The surface covered by the starting nanobody was largely helical, with a hydrophobic patch bordered by glutamates and, on one side, a loop bearing an arginine. It belonged to a bacterial DNA-binding domain protein of the excisionase family. All structures and effects on binding described here were predicted by computation, and none was measured.

Target sequence: MPDNQRLNQEYDILSKKEVAAYLRLDEHTAYRMARKGEIPAYKVAGQWRFKKMMIEEWLEQNLKYEKQGGQ

Starting nanobody sequence: EVQLVESGGGLVQAGGSLRLFCAASGFTVSDYNIAWLRQAPGKRREWVALITILGSTRYADSVKDRFTISRDNAKNTVSLQMNSLKPEDTAIYFCARVEGVRYDLWGQGTQVTVSS

Residues are numbered sequentially along each chain, without an antibody scheme. All mutations were in the binder, and each design was compared with the template, the best design up to that point.

The first design carried N33H in CDR1, where Asn33 hydrogen-bonded to the backbone of target Tyr22. Predicted affinity fell. Histidine kept the bond and added contacts with target Tyr22 and Leu59, so the contacts did not explain the decline, and the template was retained.

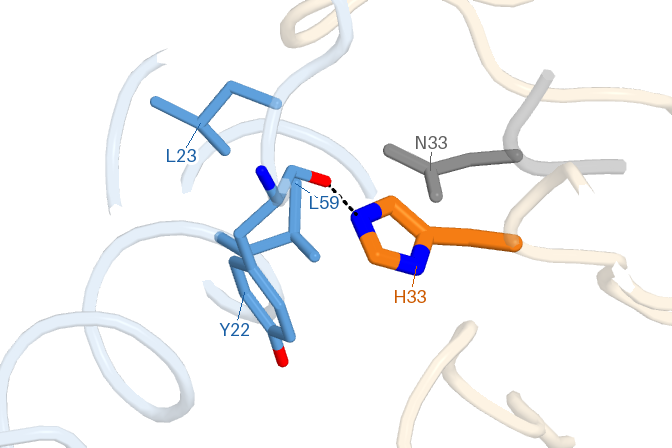
N33H near target Tyr22, Leu23 and Leu59, with the old side chain gray, the new one orange and the target residues blue. Here and below, any dashes link polar atoms that lie close in one sampled model; the discussion ignores those that don't recur across predictions.

V101Y/R102Y altered CDR3. Val101 lay against target Trp58, Leu59 and Asn62, while Arg102 formed a salt bridge with target Glu66. The pair was strongly disfavored by the calculation and was dropped. No reliable complex emerged. Tyrosine may have been too bulky for the valine's place, although the mutations were not separated.

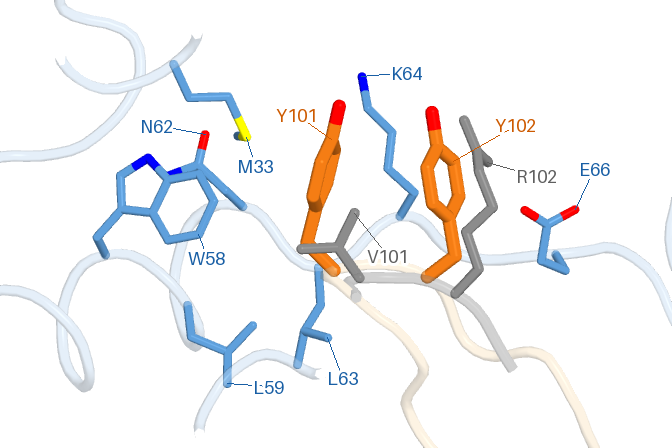
V101Y/R102Y with target Trp58, Leu59, Asn62 and Glu66.

N33Y/R102Y replaced the asparagine bonded to the backbone of target Tyr22 and the arginine paired with target Glu66. Computed binding went down sharply, and the design was discarded. Its binding mode was uncertain, but a large ring at position 33 could have crowded the target backbone.

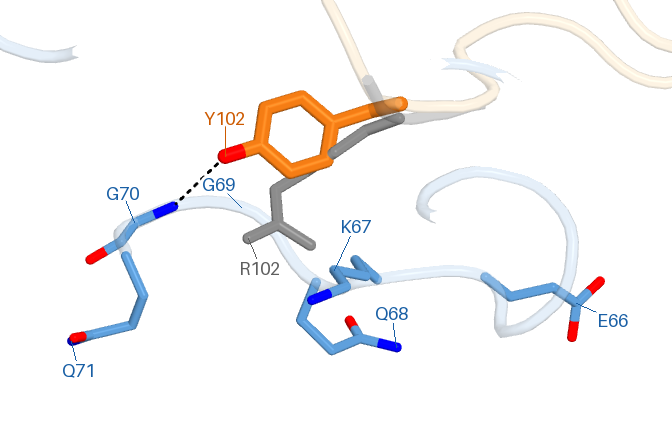
R102Y beside target Glu66, Lys67 and Gln68.

In CDR2, L50Y/I53P changed Leu50, which touched target Leu59 and Leu63, and Ile53, which rested against target Tyr22 and Arg24. This combination was predicted to be severely damaging and was set aside. The binder could not be placed with confidence. Tyrosine might have overfilled the hydrophobic contact, or proline might have distorted the loop.

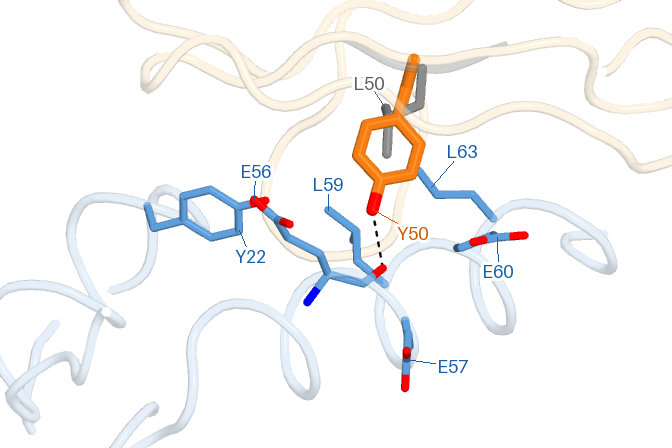
L50Y with target Tyr22, Leu59, Glu60 and Leu63.

R102F alone exchanged the arginine that paired with target Glu66 for an aromatic residue. It was predicted to be tolerated, with no clear gain, so the template stood. Phe102 lay against target Lys67, while binder Arg45 left target Gln68 to form a salt bridge with Glu66, which binder Trp106 also touched. The original bridge thus appeared replaceable, hinting that the partner mutations had caused the trouble in the R102Y designs.

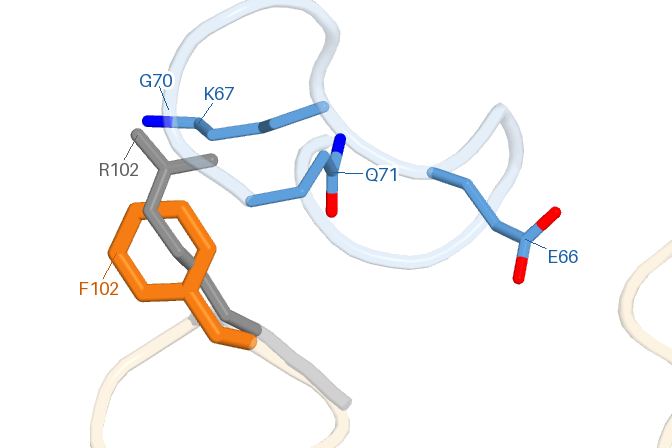
R102F near target Glu66 and Lys67.

L54A/R58Y involved two CDR2 residues. Leu54 contacted target Leu14, Tyr22 and Lys52, and Arg58 lay along target Glu56, Glu57 and Glu60, forming a salt bridge with Glu60. Predicted affinity fell steeply, and neither mutation was kept. The complex was poorly defined, plausibly because hydrophobic surface and a complementary charge had been removed together.

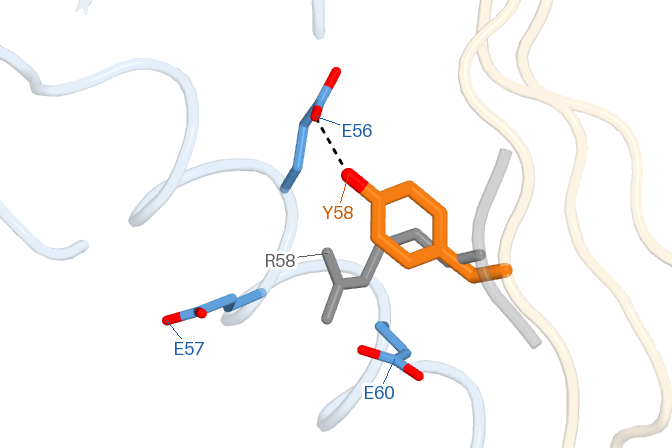
R58Y facing target Glu56, Glu57 and Glu60.

N33H/R58Y changed the same arginine along with the asparagine that bonded to the backbone of target Tyr22. The calculation heavily disfavored this design, leaving the template as it was. No dependable structure resulted. Since N33H alone had cost less, losing the positive charge beside the target glutamates probably added to the damage.

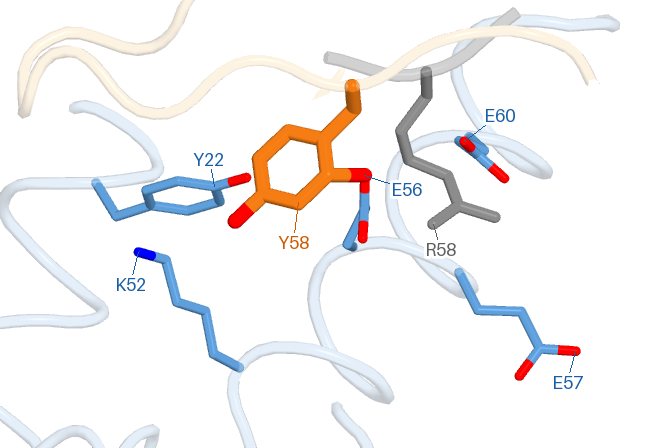
R58Y with target Glu56, Glu57 and Glu60, and nearby Tyr22 and Lys52.

I53T/S56R replaced Ile53, in contact with target Tyr22 and Arg24, and Ser56, hydrogen-bonded to target Lys52 and Glu56. The pair was expected to reduce affinity and was not adopted. Arg56 made a salt bridge with target Glu56, but Thr53 only grazed target Tyr22. Binder Asn33 also lost its backbone bond, and binder Arg58 its contact with Glu56. The new ion pair apparently could not offset the looser fit around it.

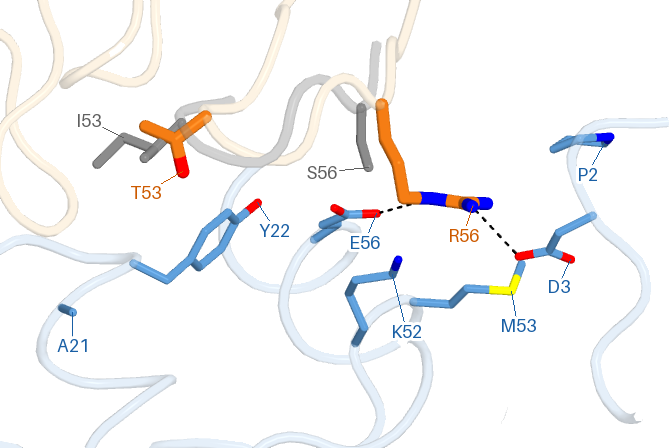
I53T/S56R with target Tyr22, Lys52 and Glu56.

V101T/Y103E introduced a hydroxyl and a negative charge into CDR3. Val101 adjoined target Trp58, Leu59 and Asn62, and Tyr103 touched target Leu63, Glu66 and Gln68 while hydrogen-bonding to the Leu63 backbone. Computed binding dropped a long way, and the pair was abandoned. No trustworthy arrangement was found. Threonine may have suited the hydrophobic patch poorly, and glutamate may have been repelled by target Glu66.

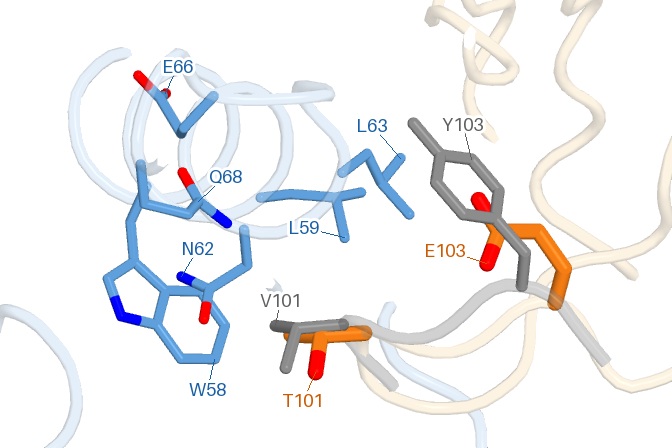
V101T/Y103E with target Trp58, Leu59, Leu63 and Glu66.

Y32W/E99R changed two residues that met target Arg24, Tyr32 through packing and a hydrogen bond, and Glu99 through packing and a salt bridge. Predicted affinity rose, and this design became the template. Trp32 lay against Arg24, and Arg99 both touched that residue and hydrogen-bonded to its backbone. Elsewhere, binder Asp31 lost its backbone bond to Arg24, binder Arg45 its contact with target Gln68, and binder Arg102 its bridge to target Glu66.

Charge alone would have argued against this exchange. However, an exposed salt bridge often contributes little, and an indole offers a broad face to an arginine. Better packing and the new backbone bond may have outweighed the losses, though neither mutation could be credited individually.

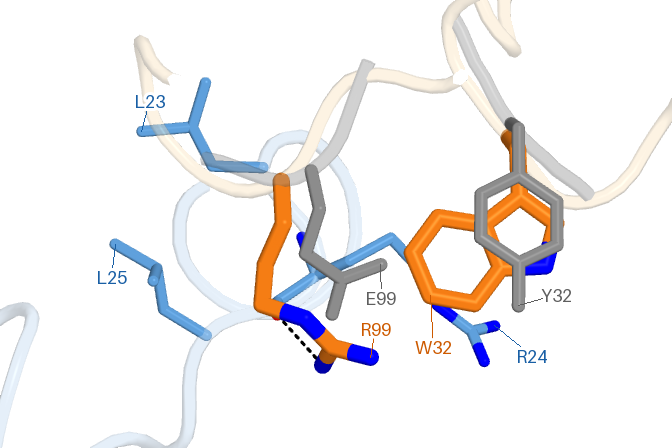
Y32W/E99R beside target Leu23, Arg24 and Leu25.

V98S/G100S placed two serines in CDR3. Val98 touched target Leu63, and the backbone of Gly100 hydrogen-bonded to that of target Leu23. The change was predicted to be highly damaging and was not retained. The position of the binder became uncertain. A side chain at 100 may have obstructed the close backbone approach, while serine at 98 offered less hydrophobic surface.

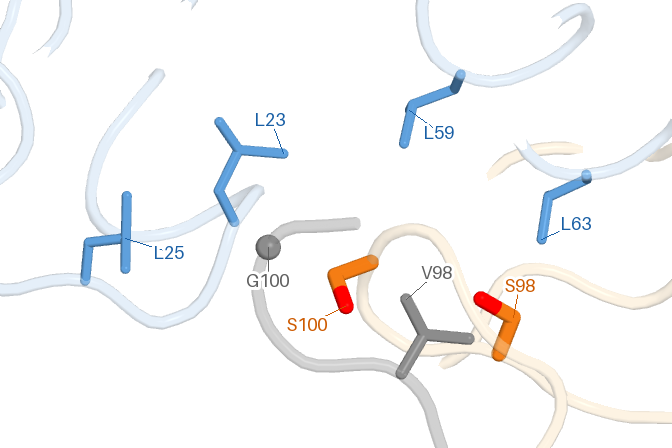
V98S/G100S with target Leu23, Leu25, Leu59 and Leu63.

V101P/Y103R came next. In the current template, Val101 contacted target Trp58 and Asn62, and Tyr103 lay against target Leu63 and bonded to its backbone. The calculation favored the pair, and both mutations were carried forward. Pro101 met target Met33 and Trp58, while Arg103 gave up the hydrogen bond but touched target Leu63 and Glu66. Binder Ala35 took over from Val98 against Leu63, and binder Thr52 gained a hydrogen bond to target Tyr22.

Proline is compact and nonpolar and may have stiffened the loop, whereas arginine brought positive charge toward a glutamate. Both explanations fitted the earlier results at these positions, but their contributions were not resolved.

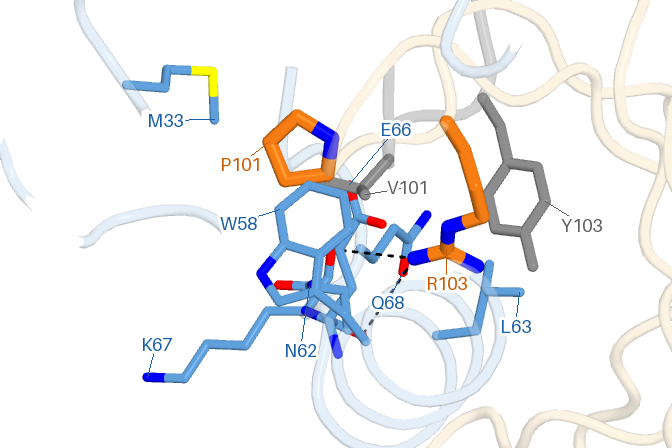
V101P/Y103R with target Met33, Trp58, Leu63 and Glu66.

R58N shortened and neutralized the arginine that spanned target Glu56, Glu57 and Glu60. Computed binding went down markedly, so arginine stayed. Asn58 made only marginal contact with Glu60, and the salt bridge was gone. This single mutation isolated the position and suggested, in agreement with both R58Y designs, that the acidic patch needed a long, positively charged partner.

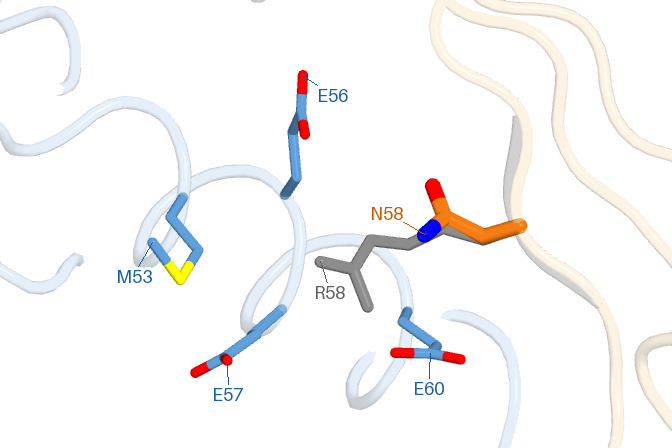
R58N opposite target Glu56, Glu57 and Glu60.

L50G/L54N removed Leu50, which touched target Leu59 and Leu63, and Leu54, which now touched target Tyr22 and Lys52. A large reduction in affinity was expected, and the template was unchanged. Gly50 made no consistent contact, Asn54 reached only Tyr22, and binder Val98 replaced Ala35 against Leu63. A gap over the target leucines was a likely cause, although the change at 54 could have contributed.

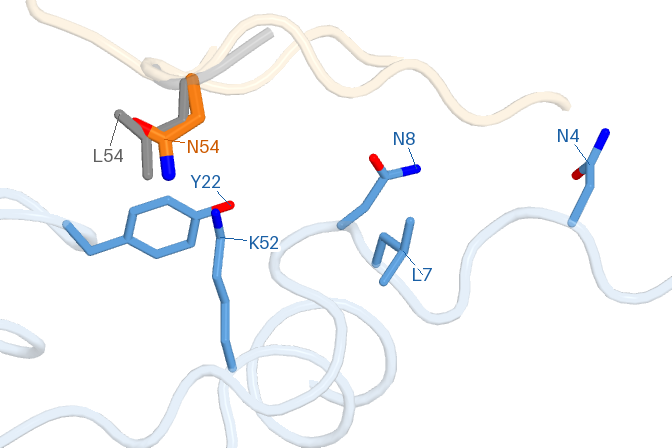
L54N near target Leu7, Tyr22 and Lys52.

I53L swapped the isoleucine against target Tyr22 and Arg24 for its isomer. The mutation was predicted to be advantageous and entered the template. Leu53 touched the same residues, so no new contact accounted for the gain. Moving the branch point away from the backbone may have improved the fit, and the same reasoning would suit the poorer designs with short threonine or constrained proline here.

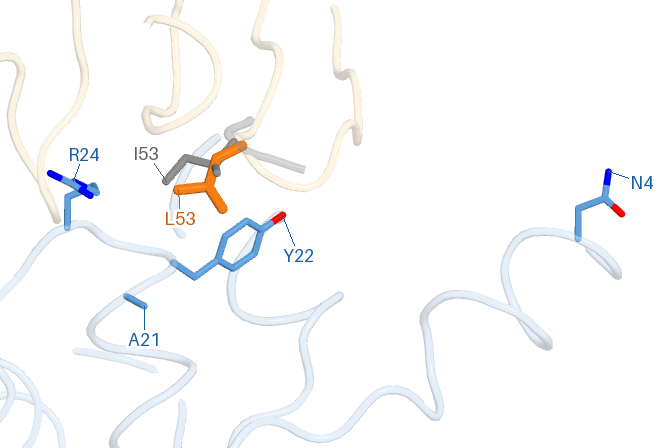
I53L with target Ala21, Tyr22 and Arg24.

N33H/L54S changed two neighbors of target Tyr22: Asn33, bonded to its backbone, and Leu54, which by now touched only that residue. Predicted affinity was essentially unchanged, and the template was kept. His33 preserved the bond and contacted target Tyr22 and Leu59, while Ser54 hydrogen-bonded to target Tyr22 and Lys52. Binder Thr52 shifted its packing from Tyr22 to target Glu56. The serine's bonds may have offset a cost from histidine, although the template had also changed since N33H was tried alone.

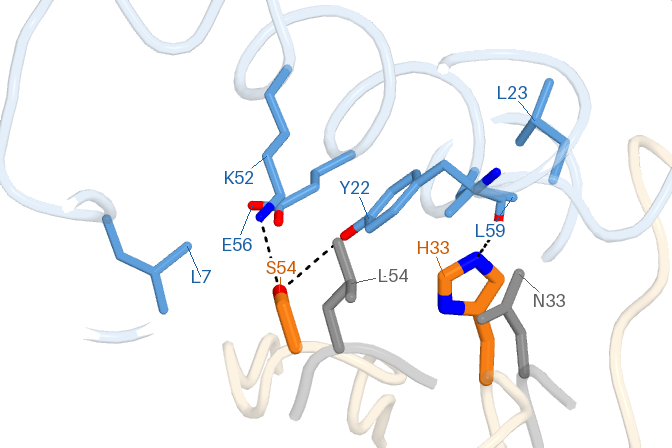
N33H/L54S with target Tyr22, Lys52, Glu56 and Leu59.

R99Q/G100F replaced Arg99, which touched target Arg24 and bonded to its backbone, and Gly100, bonded to the backbone of target Leu23. Computed binding declined greatly, and the pair was rejected. The modelled complex was unreliable. A phenyl ring probably had little room where the backbones met, though the loss of arginine may also have mattered.

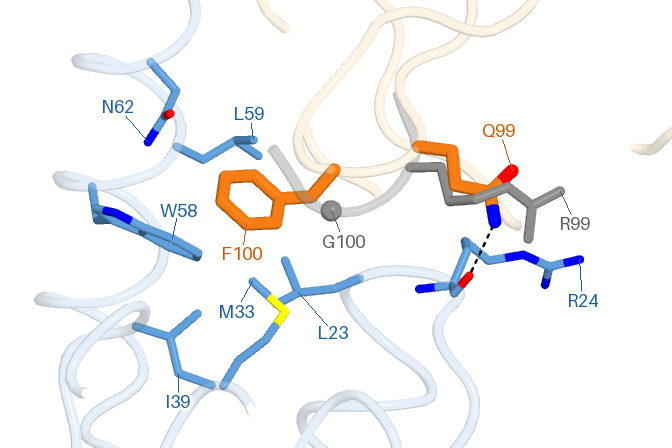
R99Q/G100F with target Leu23, Arg24, Trp58 and Leu59.

W32Y/G100L restored tyrosine in place of the tryptophan against target Arg24 and replaced the glycine bonded to target Leu23. It was strongly disfavored by the calculation and was not kept. No well-defined binding mode was obtained. Tyrosine at 32 had supported a complex in the starting design, so leucine at 100 was the likelier cause.

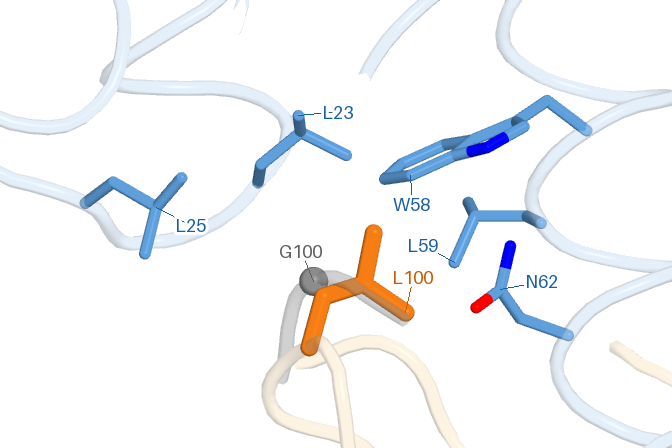
G100L near target Leu23, Leu25, Trp58 and Leu59.

The best design overall carried Y32W/I53L/E99R/V101P/Y103R. Its predicted affinity was far higher than that of the starting nanobody, and its interface was modelled with confidence, including a salt bridge between binder Arg103 and target Glu66.

Final nanobody sequence: EVQLVESGGGLVQAGGSLRLFCAASGFTVSDWNIAWLRQAPGKRREWVALITLLGSTRYADSVKDRFTISRDNAKNTVSLQMNSLKPEDTAIYFCARVRGPRRDLWGQGTQVTVSS

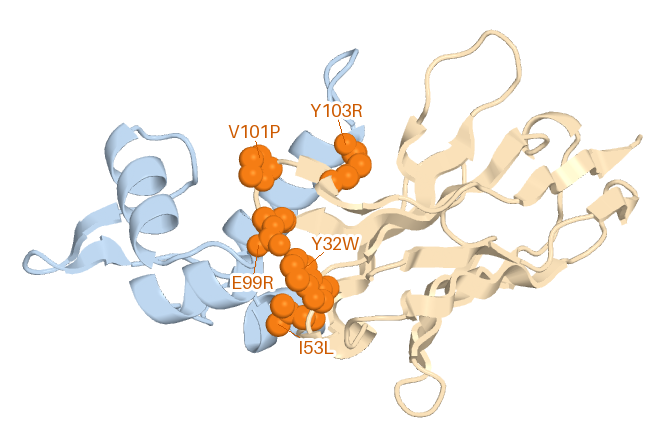
The whole final complex, with the target pale blue, the binder pale orange and the side chains that differ from the start as orange spheres.

For this target, the predictions favored nonpolar side chains of matching size over the hydrophobic patch: binder Leu50 against target Leu59 and Leu63, binder Leu53 against target Tyr22 and Arg24, and binder Pro101 against target Met33 and Trp58. They favored long, basic residues along the acidic border, most clearly binder Arg58 at target Glu60, with binder Arg103 at target Glu66. At the target loop, they favored binder Trp32 and Arg99 together around Arg24, and backbone hydrogen bonds from binder Asn33 to Tyr22 and binder Gly100 to Leu23.

Binder positions 54 and 102 appeared more permissive. The clearest change to avoid was removal of the arginine at 58. On the less direct evidence of paired mutations, the predictions also disfavored any of the side chains tried at 100, tyrosine or glycine at 50, tyrosine or threonine at 101, and a negative charge at 103.